# Fitting a helical minibinder to a Clp R domain-containing protein

The binding site on this Clp R domain-containing protein from Candidatus Andersenbacteria is largely helical, with aliphatic side chains and methionines interspersed among charged and polar groups. A binder must cover the nonpolar surface without crowding it or stranding a charge away from water.

Target sequence: MFSFWKKEKKTNKSESPKSSSSSTSLSWDQSAVKALAQAVSQAPVPSMMKQRVKQELSNAAEEAARKAGKTTVTAQHLMAGILSRLPENMRKKVEEAAKQGPKGLKKLQEELK

The starting binder has 74 residues and meets the target with two helices: QNNFSAKIIIAFIQIGVIVIAREDFKRYIEEQRKSGKHSKKEEKELEEMLKKLEEAIEIALEKFKEALKEEKKQ

Predicted starting complex, target first:
């Protein structure tokens, strides 16, 4: 189905980046690891894209943890990292939906800013 | 005390997964168009996949809203 993803030639000139970005990473809470894995596994996206998207979300979560001065990535950091990477339109939709909850994303944003 | 339920956390992360996948896919399509070697049939297939991702985002957003409502219902 996505056979032209193989024609992308990412293995030709570049080094094999198998351990490139994740090895400089912080430690992760088990809850964050499980939540990310489950969400990626259940998401209706092509399986060829799942590994790349998981890596991008991991990077975002670590960025959020570093910004907060932490050495451990939590589920809250993962959510904050995702929020910072969403297009503005999507971020507003998620924030508006969260206002219906009593403890919504408002507290999360305040703690990370 | 400031903990979200696991359902809410997972639903939120799923929105992120699908949205990021959509952005990566859009970038791939733009690179293919720049090469100028794609057929109209291939372009139509790629547009259909984009549409499926857009629909998946709407479904994920509704699931997130439902998870928030269940938390309040008790």
């Amino acid at each position: 189905m996505f056979s032209f993803w193989k024609k992308e030639k990412k293995t030709n000139k570049s080094e094999s980046p198998k351990s490139s970005s994740s090895s400089t990473s912080l430690s992760w809470d088990q809850s964050a690891v499980k939540a990310l894995a489950q969400a990626v596994s259940q998401a209706p996206v092509p399986s060829m894209m799942k590994q790349r998207v998981k890596q991008e979300l991991s990077n975002a979560a670590e960025e959020a943890a570093r910004k907060a001065g932490k050495t451990t990535v939590t589920a809250q950091h993962l959510m904050a990292g995702i929020l910072s990477r969403l297009p503005e339109n999507m971020r507003k939709k998620v924030e508006e939906a969260a206002k219906q909850g009593p403890k919504g994303l408002k507290k999360l944003q305040e703690e990370l800013k | 005390q400031n903990n979200f339920s696991a359902k809410i956390i997972i639903a939120f992360i799923q929105i992120g997964v699908i949205v990021i996948a959509r952005e990566d896919f859009k970038r791939y399509i733009e690179e293919q168009r720049k090469s100028g070697k794609h057929s109209k049939k291939e372009e139509k297939e790629l547009e259909e996949m984009l549409k499926k991702l857009e629909e998946a985002i709407e479904i994920a957003l509704e699931k997130f809203k439902e998870a928030l409502k269940e938390e309040k219902k008790q």

All structures and outcomes described here come from computation, not experiment. Each variant is compared with the parent sequence, meaning the best design up to that point.

## 1. V17A and K69L

Together, V17A and K69L score above the starting design and define a new parent sequence. In helix 1, Val17 presses against target Val40, Ala43, Val45, Val53 and Leu57, a patch that Ala17 only grazes. In helix 2, Lys69 has no lasting partner, while Leu69 brushes target Gln100. Binder Gln14 and Ile20 gain contacts with target Ala43 and Leu57, respectively. The smaller alanine may let helix 1 settle more comfortably, although neither mutation is tested alone.

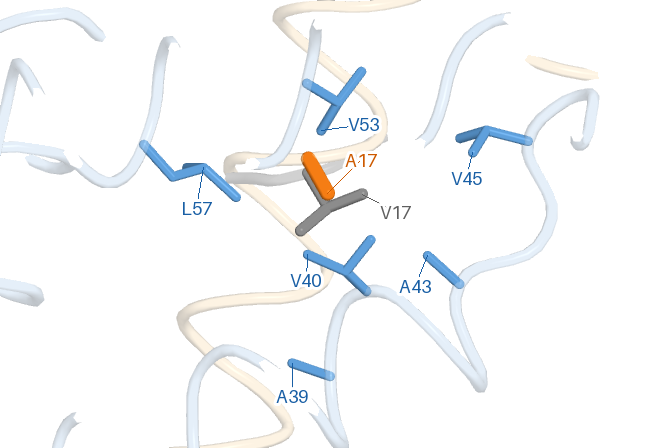
V17A, with the old side chain in gray, the new one in orange, and target residues including Val40, Val45, Val53 and Leu57 in blue. Throughout, dashed lines are the polar contacts of just the one model drawn; a bond that most other predictions lack is treated as absent in the text.

## 2. E58T and L68P

The pair E58T and L68P is expected to hurt and is discarded. Binder Glu58 forms a salt bridge with target Lys93, and binder Leu68 rests against target Ala97 and Pro102. Neither replacement holds a steady contact. Proline also lacks the amide hydrogen needed for helical hydrogen bonding, so distortion of helix 2 may add to these losses.

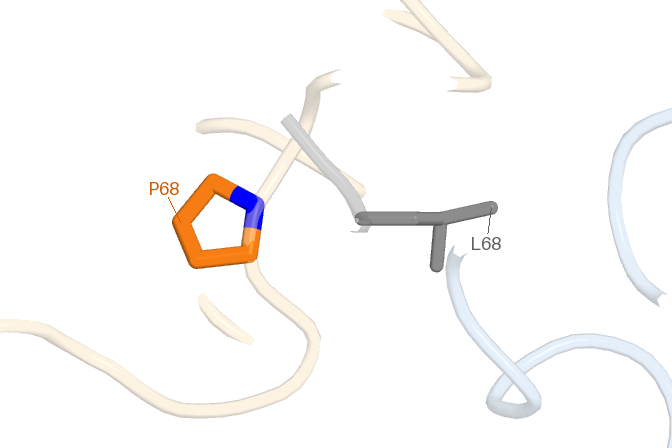
L68P, with the old binder laid onto the new pose and no target residue near enough to draw.

## 3. K65V

K65V scores above the parent sequence and is carried forward. Lys65 in helix 2 touches target Ala97, whereas Val65 nestles against target Leu108, Gln109 and Leu112. Binder Glu62 and Leu69 also pick up target Leu112 and Pro102, respectively. The gain belongs to this single mutation, probably because a compact hydrocarbon suits the leucines of the target's last helix better than a flexible, charged chain does.

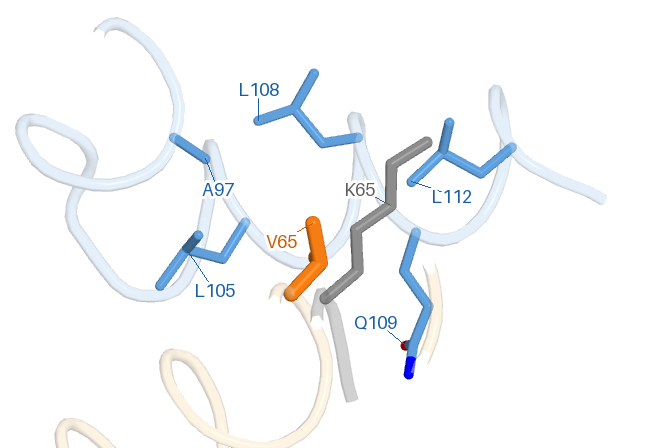
K65V beside target Ala97, Leu105, Leu108, Gln109 and Leu112.

## 4. D24L and Q32M

Combining D24L and Q32M in helix 1 makes no appreciable difference, so neither is kept. Leu24 gives up the salt bridge between Asp24 and target Arg52, but still touches that arginine and adds target Met49. The exchange may roughly balance. Binder position 32 has no stable target contact in either form.

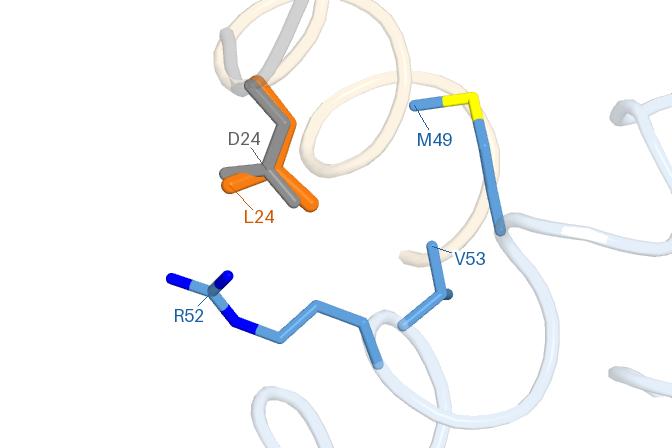
D24L near target Met49, Arg52 and Val53.

## 5. A6M and E62K

The variant with A6M and E62K scores level with the parent sequence, which stays. Unlike alanine, binder Met6 reaches target Ser31 and Ala35. Binder Lys62 preserves the glutamate's contact with target Leu112 and adds a hydrogen bond to its backbone. The cost of ordering these flexible side chains may offset their new contacts.

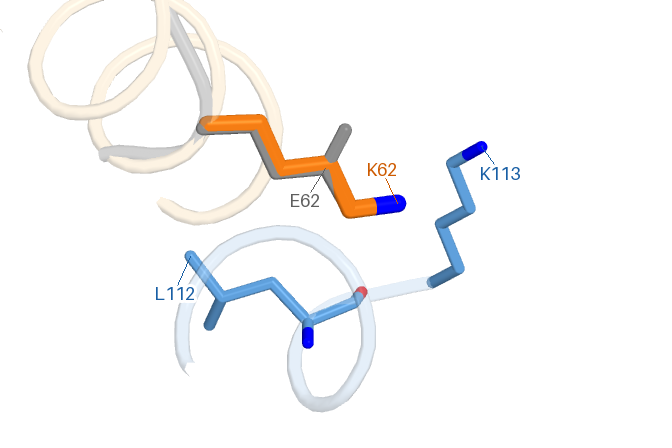
E62K next to target Leu112 and Lys113.

## 6. L61F

L61F is expected neither to help nor to hurt, and the parent sequence stands. Leu61 in helix 2 touches target Leu112, and the larger ring extends to Lys93, Val94, Ala97 and Leu108 as well. Target Met90 meanwhile exchanges binder Ile57 for Ile15. Broader contact does not by itself mean stronger predicted binding.

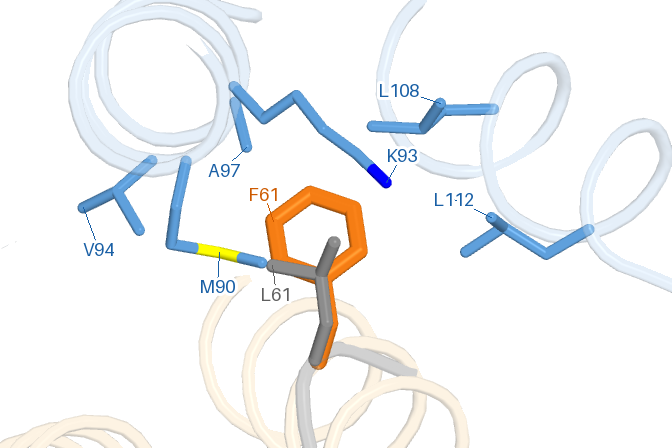
L61F among target Met90, Lys93, Val94, Ala97, Leu108 and Leu112.

## 7. E66D

E66D leaves the prediction essentially unchanged and is not adopted. Glu66 in helix 2 skims target Gln109, while the shorter aspartate forms a hydrogen bond with it. Such a bond probably replaces bonds to water, leaving little net benefit.

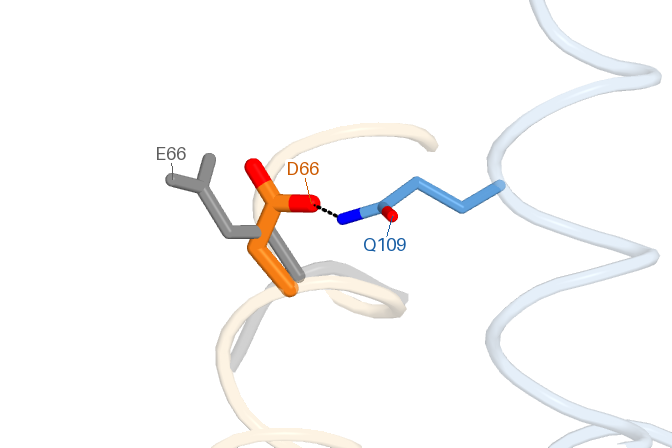
E66D beside target Gln109.

## 8. F12L, D24L and Y28D

The helix 1 mutations F12L, D24L and Y28D together tie with the parent sequence and are set aside. Leu12 retains target Met79 and Ile82 but loses the ring's reach to Leu83, Leu86 and Val94. Leu24 again meets target Met49 and Arg52. Position 28 leaves target Trp5 and, as aspartate, takes over the salt bridge to Arg52. Gains may mask losses here, so the tie does not show that Phe12 is dispensable.

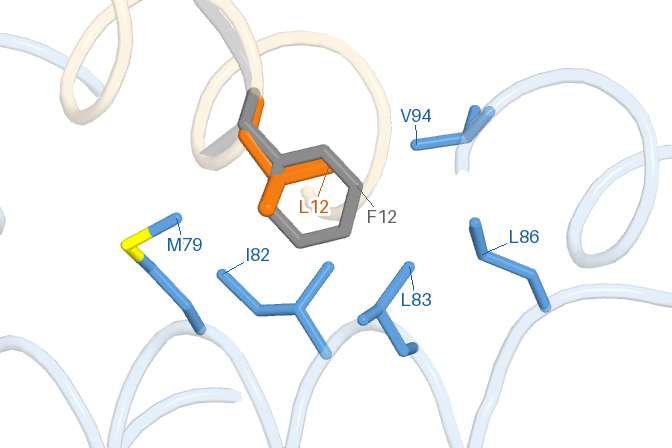
F12L facing target Met79, Ile82, Leu83, Leu86 and Val94.

## 9. D24L and H38Y

Pairing D24L with H38Y has a neutral result, and both are dropped. Binder Leu24 stays against target Arg52 without the salt bridge, while binder loop position 38 engages the target as neither histidine nor tyrosine. The charge pair at position 24 therefore appears replaceable.

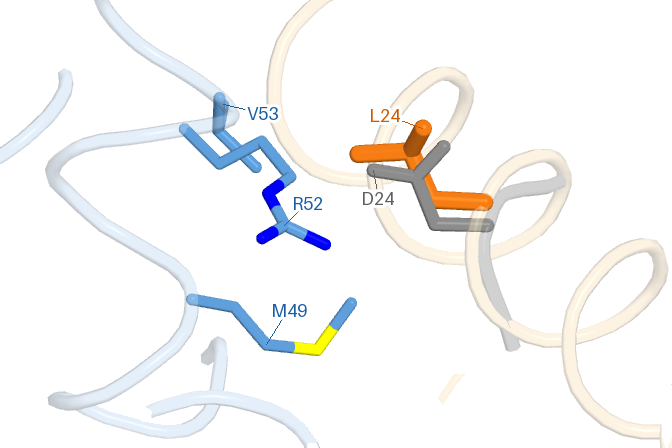
D24L with target Met49, Arg52 and Val53.

## 10. L46M

With L46M, the design scores about the same, so the parent sequence is retained. Neither leucine nor methionine at this helix 2 position keeps a target contact, which fits the lack of effect.

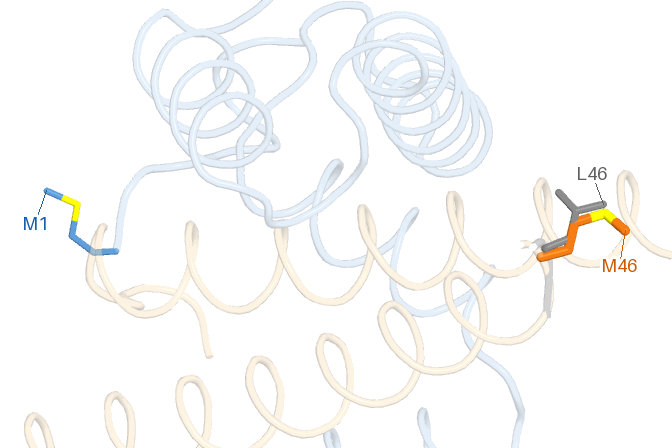
L46M and target Met1.

## 11. I20A, L46A and L61F

The combination of I20A, L46A and L61F is expected to help and becomes the parent sequence. Ile20 in helix 1 lies against target Val53, Glu56 and Leu57, whereas Ala20 keeps only Val53. Binder position 46 remains outside the interface, and Phe61 again spreads from target Leu112 to Lys93, Val94, Ala97 and Leu108. The gain comes despite binder Asp24 approaching the like-charged target Glu56.

Because L61F alone is neutral, the improvement seems to need at least one alanine mutation, possibly in concert with the ring. Trimming position 20 may ease the fit of helix 1, as proposed for position 17.

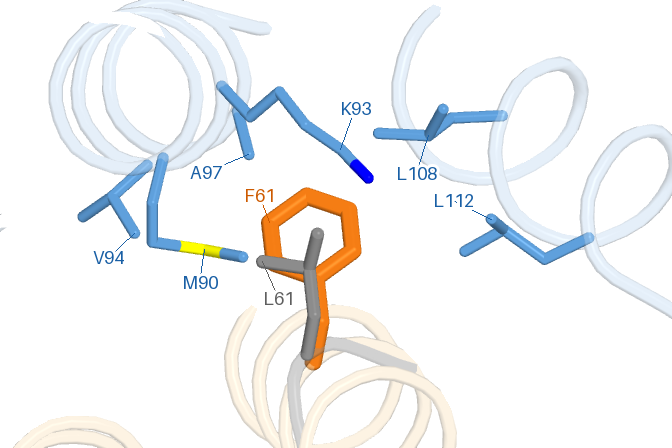
L61F surrounded by target Met90, Lys93, Val94, Ala97, Leu108 and Leu112.

## 12. Q14E and F25Y

Q14E and F25Y score on a par with the parent sequence and are not retained. Binder Gln14 leans on target Ala39, while Glu14 touches target Ala43 and hydrogen-bonds to Gln42, apparently an even trade. Either aromatic ring at binder position 25 only grazes target Met49.

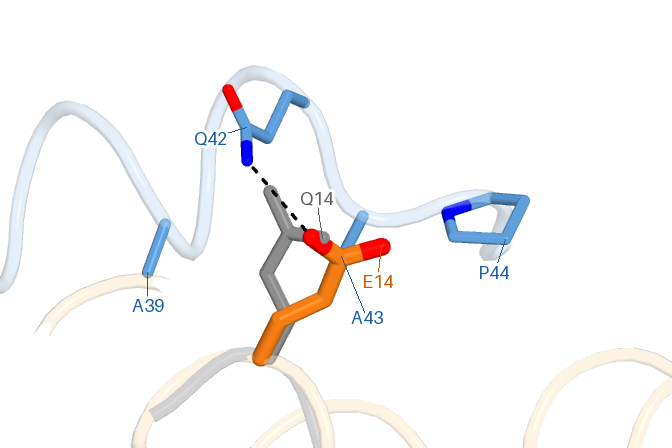
Q14E near target Ala39, Gln42, Ala43 and Pro44.

## 13. I13L, I15V and I18L

The variant carrying I13L, I15V and I18L scores below the parent sequence and is rejected. Binder Ile13 fits among target Ala35, Leu36, Ala39, Leu78 and Ile82, but leucine loses Leu36 and Ile82. Binder Val15 still meets target Met90, and Leu18 still meets target Pro44 and Val45. Farther away, binder Met49 leaves target Pro46, and binder Lys72 loses its hydrogen bond to the backbone of target Gln100. Altered branching at position 13 is a plausible cause, though it is not isolated.

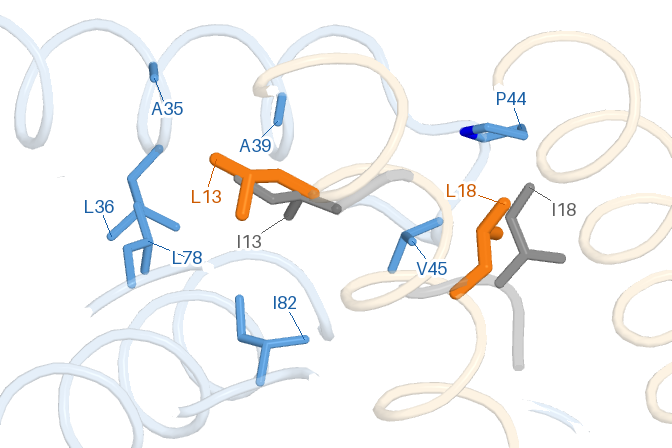
I13L and I18L with target Ala35, Leu36, Ala39, Pro44, Val45, Leu78 and Ile82.

## 14. A56V and V65F

Introducing A56V and V65F into helix 2 is expected to hurt, so the parent sequence remains. Val56 makes fuller contact with target Pro44 than alanine does. Phe65 keeps target Gln109 and Leu112 but trades Leu108 for Ala97, while binder Phe61 loses target Lys93 and Ala97 and gains Met90. The two rings, one helical turn apart, may compete for space, although Val56 could also contribute.

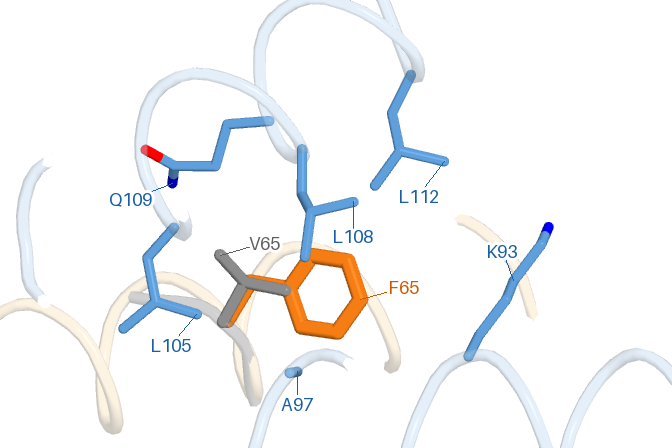
V65F beside target Lys93, Ala97, Leu105, Leu108, Gln109 and Leu112.

## 15. I9E, G16E and L69Y

With I9E, G16E and L69Y, the variant scores far below the parent sequence and is abandoned. No reliable bound arrangement emerges, so only the old contacts offer clues. Binder Ile9 covers target Met79, Gly16 lightly touches target Leu57, Ile82 and Leu86, and Leu69 sits on target Pro102 and Leu105. The glutamates would probably force charge into nonpolar surroundings, with little room at position 16. The tyrosine's share cannot be separated.

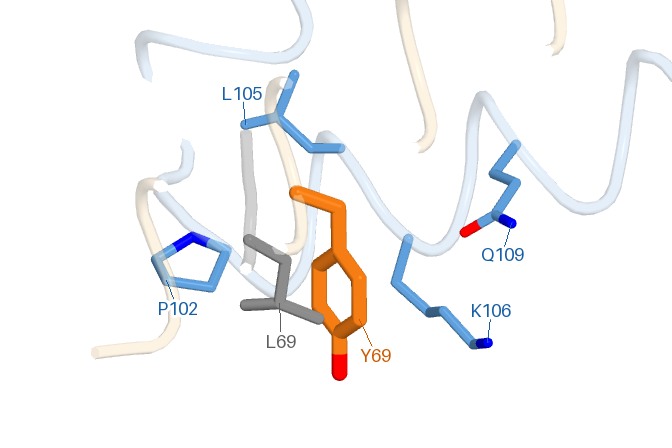
L69Y with target Pro102, Leu105, Lys106 and Gln109.

## 16. A17Y, I18L and D24P

A17Y, I18L and D24P are together expected to hurt greatly, and none is kept. Where binder Ala17 makes only light contact, tyrosine pushes among target Ala39, Val40, Ala43, Lys50, Val53, Lys54 and Leu57, hydrogen-bonding to the Lys50 backbone. Binder position 18 shifts from target Pro44 and Val45 to Ala43, Pro24 loses target Arg52, and binder Ile10 loses target Ala35, Gln38 and Ala39. This suggests that the bulky ring displaces helix 1, that proline distorts it, or both.

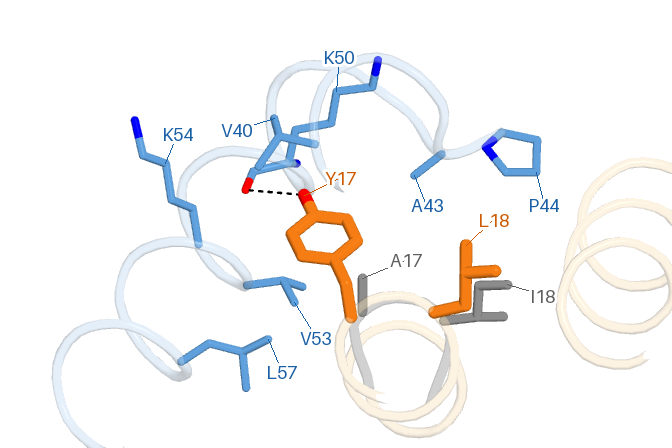
A17Y and I18L near target Val40, Ala43, Pro44, Lys50, Val53, Lys54 and Leu57.

## What the target asks of a binder

The best design is variant 11, which carries V17A, I20A, L46A, L61F, K65V and K69L. It scores far above the starting design, and its interface is predicted with confidence.

Final sequence: QNNFSAKIIIAFIQIGAIVAAREDFKRYIEEQRKSGKHSKKEEKEAEEMLKKLEEAIEIAFEKFVEALLEEKKQ

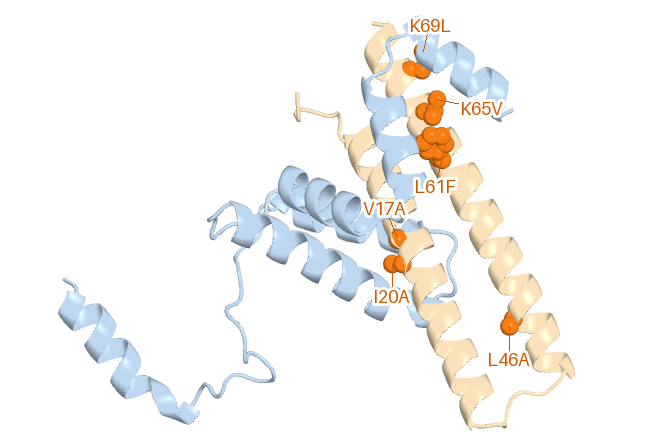
The final complex, with the target in pale blue, the binder in pale orange and side chains that differ from the start as orange spheres.

The predictions favor a nonpolar face on helix 1 that mixes large and small side chains. Binder Ile10 and Ile13 cover the target around Ala35 and Ala39, Phe12 spans target Met79, Ile82, Leu83, Leu86 and Val94, and Ile18 meets target Pro44 and Val45. Small residues are favored at binder positions 16, 17 and 20, although that evidence comes from combined mutations.

On helix 2, the clearest preference is for a compact hydrophobe, valine, at position 65 against target Leu108 and Leu112. Binder Phe61, Phe64, Leu68 and Leu69 extend this nonpolar surface across target Val94, Ala97, Pro102 and Leu105.

Added hydrogen bonds at binder positions 14, 62 and 66 bring no evident predicted gain. The lower-scoring variants argue against charge on the nonpolar face, proline within either helix, altered branching at position 13, and aromatic bulk at positions 17 and 65.